The site on 7,8-dihydroneopterin aldolase from Vulcanimicrobiota bacterium posed a mixed chemical problem. Its strands carried several glutamates close to arginines and an aromatic ring, and led into a tail containing prolines and a tyrosine. A binder had to accommodate charged and greasy surface side by side. The candidate was a 124-residue nanobody, and every structure and binding change below was computed, not measured.

Target sequence: MDRITLRGVRAYGRHGYAAAERERRQVFAIDLSAEIDLRGAASSDDLSQTMDYASLHARLVHVVASTSYALLERLAADLLDAVFDDRRVVSAELTLSKPGILDGATPSVTLERFNPRYEAP

Starting nanobody: QVQLQESGGGLVQTGGSLRLSCKASGRNFTVRPSAWSRQAPGKQREFVASISSDGLITYYSGSVKGRFTVSRDNAKETVYLQMNDLKPEDSAVYYCAARVAEIIGGGIVKRSYWGRGTQVTVSS

Here is the predicted structure of the unmutated complex.
Amino acid sequence: MDRITLRGVRAYGRHGYAAAERERRQVFAIDLSAEIDLRGAASSDDLSQTMDYASLHARLVHVVASTSYALLERLAADLLDAVFDDRRVVSAELTLSKPGILDGATPSVTLERFNPRYEAP
Amino acid sequence: QVQLQESGGGLVQTGGSLRLSCKASGRNFTVRPSAWSRQAPGKQREFVASISSDGLITYYSGSVKGRFTVSRDNAKETVYLQMNDLKPEDSAVYYCAARVAEIIGGGIVKRSYWGRGTQVTVSS
């Protein structure tokens, strides 16, 4: 199965278990790999046959900026939900991290899910 | 190569139950999240249920929630779909899918596999 990958997304938001963490903006890093059939786009050169990765990037950044959660897992679930708005996506793997926030160590979570809104084209 | 094989489909009366199985086979692989989908004649394939690698997290479509239960036995490389209180609108070909991690040439490759489907027919 073909994949689209978006790595190294930097997004800013107010997330963290402590209330004080949610009072200031922090940087988050996102890596995404999504399964989607690209054979139509590869043969047609038609943007409508693939994911618009610029639009996807903007949506991921928006989710981080417009929400506020205690847990990385909860934010990662919303990020995946945004990916799954494209019903052509079969599955995705998303890693969300807070670079260096634990005295140089980086906590992260990785979620891997099938798209519950998947519809075969 | 990994192969997925569904079994347990058949004809059942409205209100009845069926249990579908999906067995993975192959070499040097680990099954990760798995899912069930279905396709009725003239309709698009739709999501039914999914289950995480460790079996602890499940998702259900609204049309089956409360009636269907997905589970897994990782020792047997098998995922199950228990279908209770079946209705004629549940009639479809049921497909299983799995994310699989394979060891190839010293590296790990992750990809999805789909079964060929099993027919479920619910008579009124």

Numbering runs sequentially along each chain and follows no antibody scheme. At the start, the binder's Arg32, Arg99 and Lys110 formed salt bridges with target glutamates, while its Pro33, Ala35, Ala97 and Arg99 gathered around the target's Phe114. Each mutant was made from the working design, the best one up to that point, and compared with it.

Judged against the starting design, the K110S mutant had a firmer predicted hold on the target. In CDR3, Lys110 had formed a salt bridge with the target's Glu93, whereas the short serine hydrogen-bonded to the target's Glu112. Glu93 found a new partner in the binder's Arg99, and framework Gln44 settled against the target's Glu119. The gain may have come from adding a hydrogen bond while keeping Glu93 paired. This mutant became the working design.

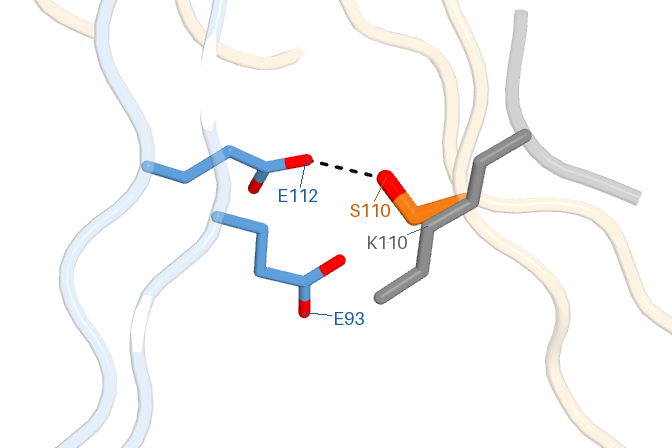
K110S near the target's Glu93 and Glu112, with the old side chain gray, the new one orange and target residues blue. Throughout, dashed lines are the polar contacts of just the one model drawn; the discussion ignores those that don't recur across predictions.

In the modelled complex, the A35M mutant bound about as favorably as the working design. The longer CDR1 side chain lay against the target's Phe114, just as alanine had. The binder's Tyr59 and Arg99 gained packing on the target's Pro116 and Glu35, respectively, but its Arg45 left the target's Tyr118 and Arg99 lost Glu93. These changes plausibly cancelled, and the mutation was not kept.

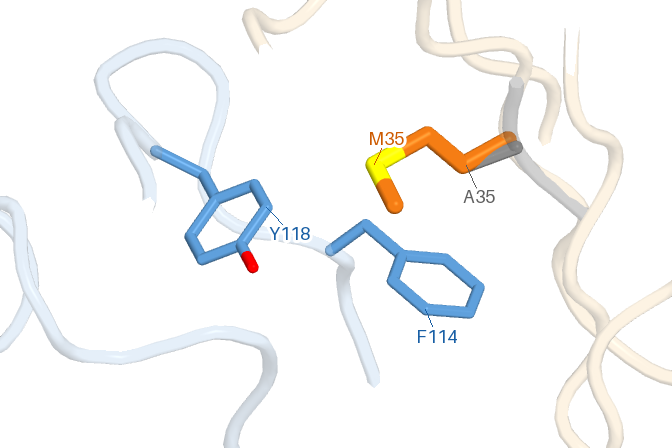
A35M beside the target's Phe114 and Tyr118.

P33M was predicted to be unfavorable for binding. Pro33 in CDR1 had rested on the target's Glu112 and Phe114, and methionine reached Arg113 as well. However, the binder's Arg99 lost hold of the target's Phe114 and Glu93, and its Gln44 lost a hydrogen bond to the backbone of target Pro121. The compact, rigid proline probably left its neighbors better placed, and it stayed.

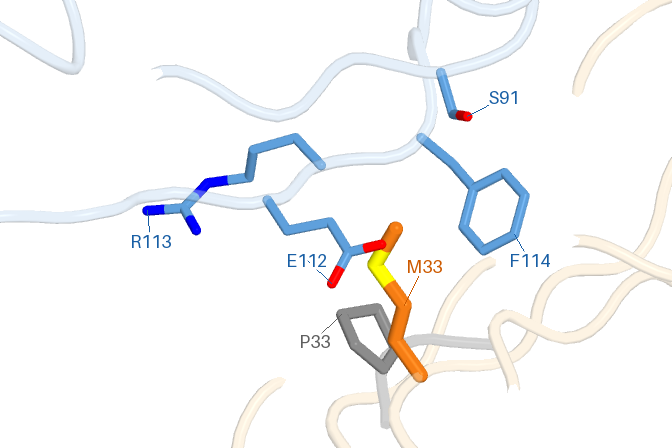
P33M with the target's Ser91, Glu112, Arg113 and Phe114.

For S53A/L56R/S110K, the predicted call was worse. Neither CDR2 position, 53 or 56, touched the target steadily before or after. Lys110 traded serine's hydrogen bond to the target's Glu112 for the old salt bridge to Glu93, which the binder's Arg99 gave up. Framework Arg45 and Phe47 came off the target's Tyr118, although the binder's Tyr59 gained packing on target Arg113. Undoing K110S could account for the decline, but the CDR2 mutations were not tested apart. The mutant was dropped.

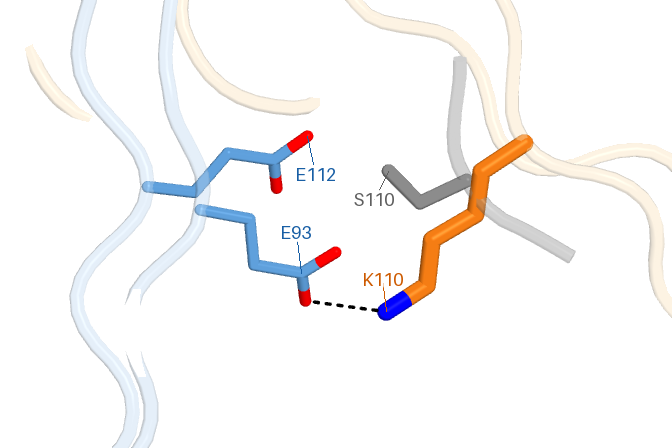
S110K near the target's Glu93 and Glu112.

Predicted binding by the A97W mutant trailed that of the working design. Ala97 in CDR3 had touched the target's Phe114, and tryptophan spread onto Val90 and Ser91 too. The binder's Phe47 and Trp114 also picked up aromatic contacts. In exchange, its Pro33 lost the target's Phe114, and its Gln44 lost Glu119 and Pro121 in the target's tail. The large ring seemed to rearrange an already occupied space, so alanine was retained.

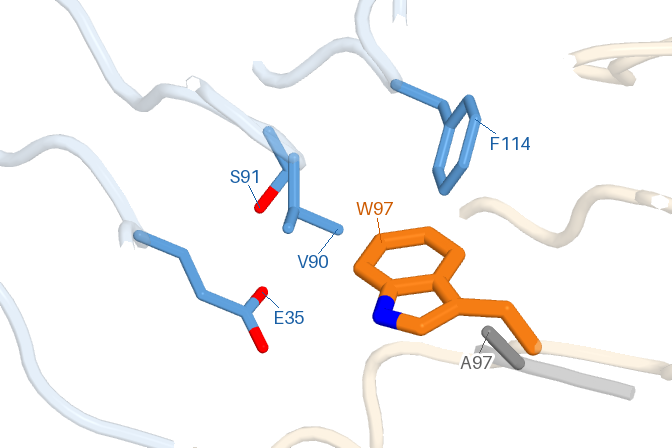
A97W among the target's Glu35, Val90, Ser91 and Phe114.

In the R32W mutant, the predicted interaction with the target was greatly weakened. Arg32 in CDR1 had made a salt bridge with the target's Glu112, which a neutral indole could not replace. The mutant could not be placed on the target with confidence, so either lost charge or added bulk might have been responsible. It was discarded.

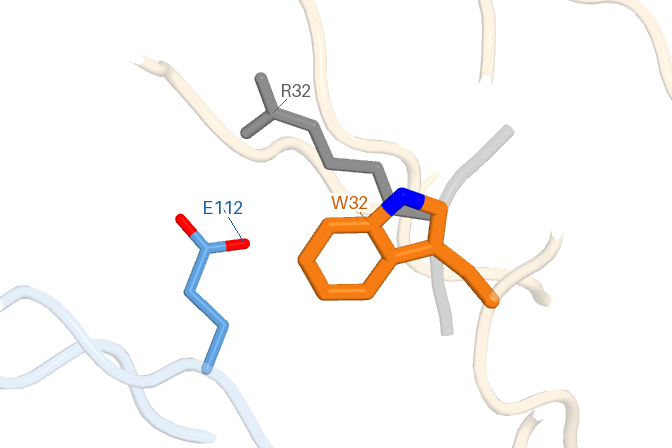
R32W beside the target's Glu112.

Against the working design, the A35I/S110Y/S112R mutant had a far looser predicted hold, and no reliable complex emerged. Previously the binder's Ala35 had touched the target's Phe114, its Ser110 had bonded to Glu112, and its Ser112, also in CDR3, had hydrogen-bonded to the target's Glu35 through both side chain and backbone. Enlarging all three may have crowded the interface, but no single mutation could be blamed. None was kept.

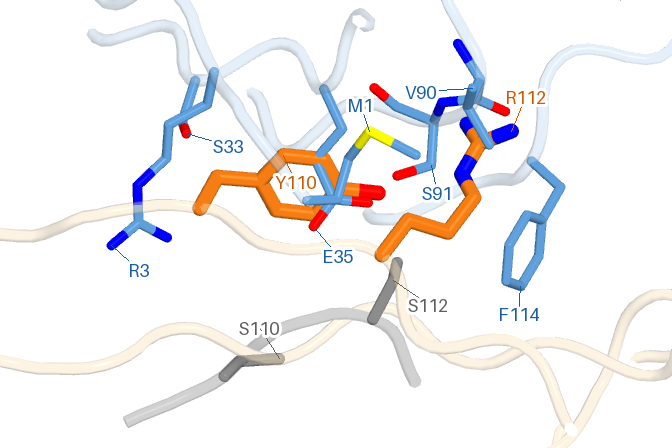
S110Y/S112R laid onto the earlier design's pose, near target residues including Arg3, Glu35, Val90 and Phe114.

When modelled with the target, the S110R mutant bound less favorably than the working design. Like lysine, arginine formed a salt bridge with the target's Glu93 in place of serine's hydrogen bond to Glu112. The binder's Gln44 also lost its bond to the backbone of target Pro121. In this setting, a long cation apparently did not repay what it displaced, and serine remained.

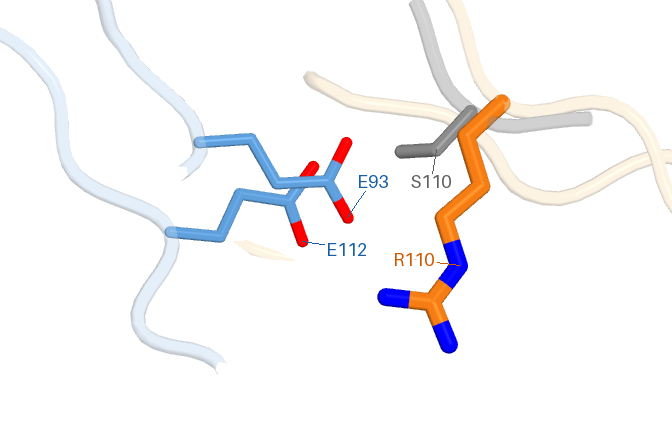
S110R near the target's Glu93 and Glu112.

S110D was predicted to be strongly unfavorable for binding and was rejected. Its binding geometry was too uncertain to read contacts from. Aspartate replaced a hydroxyl that had bonded to the target's Glu112 with a negative charge near both Glu112 and Glu93, making repulsion a reasonable suspicion.

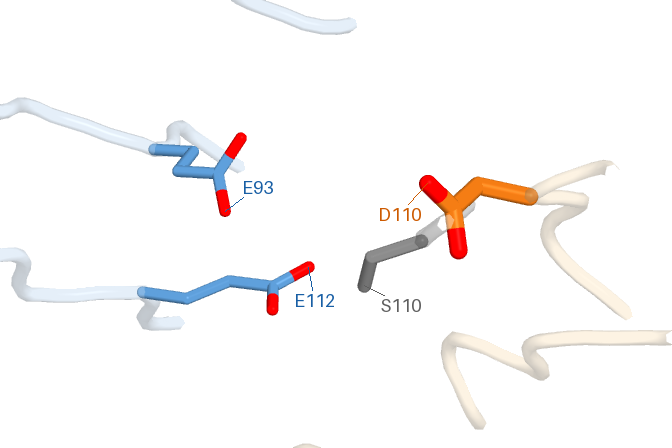
S110D near the target's Glu93 and Glu112.

The predicted call on S110N was also far worse, again without a dependable pose. Asparagine is neutral and could in principle have donated a hydrogen bond to the target's Glu112, as serine had. Repulsion therefore could not explain both this result and that of aspartate. Their shared short, branched shape may have suited the loop poorly, though no contacts were available to show it. Ser110 stayed.

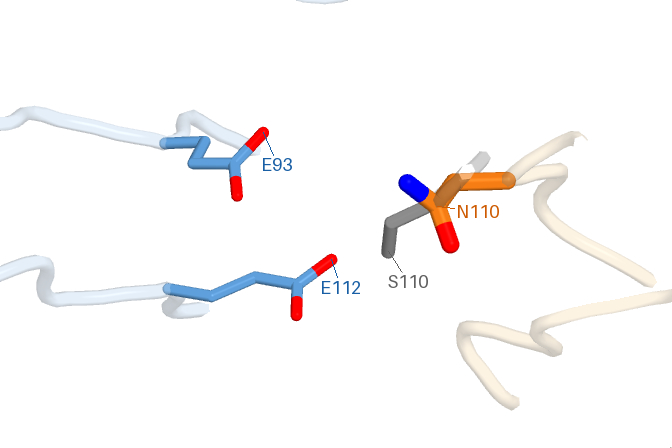
S110N near the target's Glu93 and Glu112.

Computed binding by the R32K/Y59G/S112D mutant fell far behind that of the working design, and its position on the target was unresolved. Lysine kept the charge of Arg32, the partner of the target's Glu112, but lacked its forked head. Glycine removed a CDR2 ring that had only grazed the target's Arg113. Aspartate put an acid where the binder's Ser112 had bonded to the target's Glu35. That clash of charges was a plausible cause, though not an isolated one, and the set was abandoned.

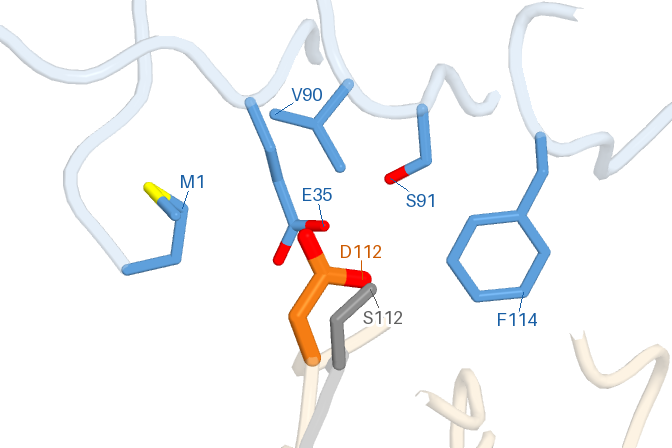
S112D laid onto the earlier design's pose, near the target's Met1, Glu35, Val90, Ser91 and Phe114.

In the R32S mutant, the modelled interaction was severely weakened, with no trustworthy pose. Serine removed the charge that had paired with the target's Glu112 and added no bulk. Since small and large neutral replacements had both fared badly, loss of the salt bridge was the simplest common explanation. Arg32 was retained.

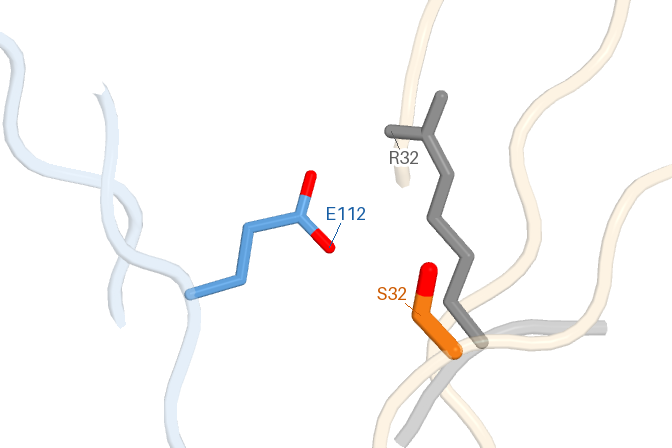
R32S beside the target's Glu112.

Compared with the working design, the Y59F/S110K/S112T mutant had a firmer predicted hold. Where the binder's Tyr59 had just brushed the target's Arg113, Phe59 packed against both Arg113 and Pro116. Thr112 kept a hydrogen bond to the target's Glu35 and added contact with Phe114, presumably through its extra methyl group. Lys110 left the target's Glu112 and took Glu93 back from the binder's Arg99, while framework Gln44 and Trp114 lost the target's Pro121 and Val90, respectively. Because serine had earlier outperformed lysine at 110, the new nonpolar packing was the likelier source of the gain, although no mutation was isolated here. All three entered the working design.

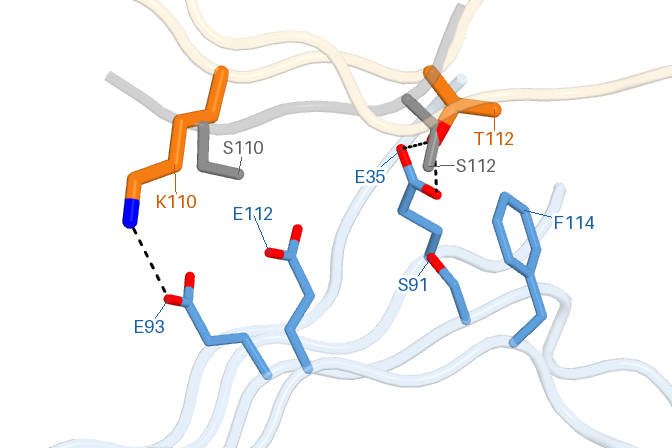
S112T/S110K with the target's Glu35, Ser91, Glu93, Glu112 and Phe114.

On this background, the A35M mutant was modelled as binding more favorably than the working design. Alanine had touched only the target's Phe114, but methionine now spanned Phe114 and Tyr118. A flexible, nonpolar side chain suits the space between aromatic rings. The same mutation had been neutral when it did not pack on Tyr118, suggesting that the intervening changes brought that ring within reach. Met35 was carried forward.

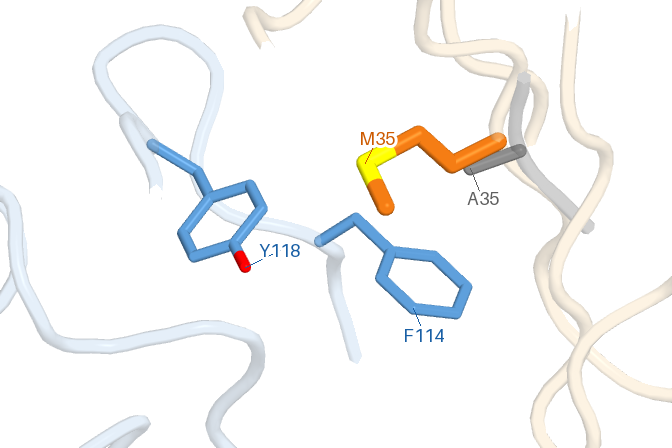
A35M beside the target's Phe114 and Tyr118.

F59R/R99W/T112G was predicted to be highly unfavorable for binding and gave no credible arrangement of the complex. The binder's Arg99 in CDR3 had bridged to the target's Glu35 and Glu112 and lain against Phe114, despite the like charge of target Arg3 nearby. Tryptophan could not supply those salt bridges. Glycine removed the hydroxyl and methyl of the binder's Thr112, and Arg59 put a positive charge where phenylalanine had met the target's Arg113. Any of these could have hurt, and none was adopted.

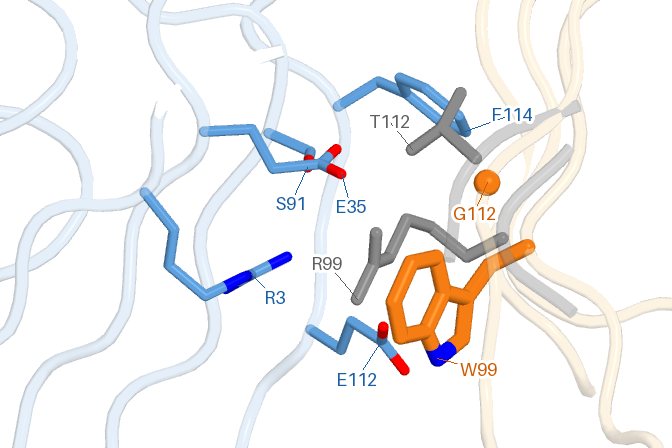
R99W/T112G laid onto the earlier design's pose, near the target's Arg3, Glu35, Ser91, Glu112 and Phe114.

The best design overall carried A35M/Y59F/S112T, with position 110 back at its original lysine. Its predicted binding was far better than that of the starting nanobody, although confidence in the modelled interface was only moderate.

Final nanobody: QVQLQESGGGLVQTGGSLRLSCKASGRNFTVRPSMWSRQAPGKQREFVASISSDGLITFYSGSVKGRFTVSRDNAKETVYLQMNDLKPEDSAVYYCAARVAEIIGGGIVKRTYWGRGTQVTVSS

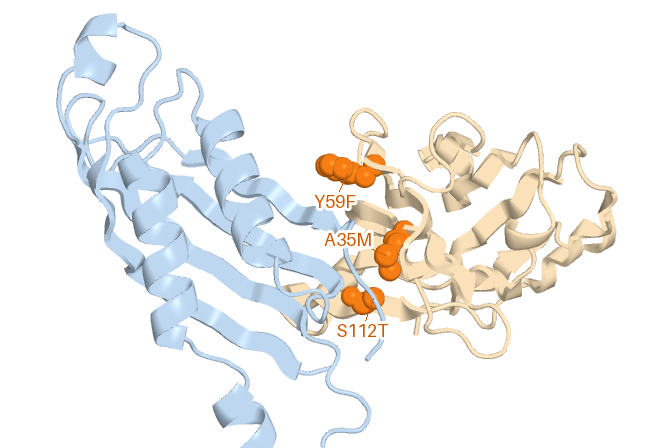
The whole final complex, with the target pale blue, the binder pale orange and side chains that differ from the start as orange spheres.

The predictions favored a binder that met the target's glutamates with cations and hydroxyls: Arg32 for Glu112, Arg99 for Glu35 and Glu112, and Thr112 for Glu35. Arg32 had the most direct support from single mutations. At binder position 110, serine beat lysine in the original setting, but lysine paired with the target's Glu93 in the best design.

Around the target's Phe114, the predictions favored keeping the binder's Pro33 and Ala97 compact, with Met35 useful when it also reached Tyr118. Phe59 covered the target's Arg113 and Pro116, while framework Gln44, Arg45, Phe47 and Trp114 held the tail through packing and backbone hydrogen bonds. The models argued against neutral replacements for Arg32, extra bulk at 33 or 97, and aspartate, asparagine or arginine at 110. Added packing was favored where the salt bridges to the target's Glu35 and Glu112 survived and the surrounding contacts were largely left in place.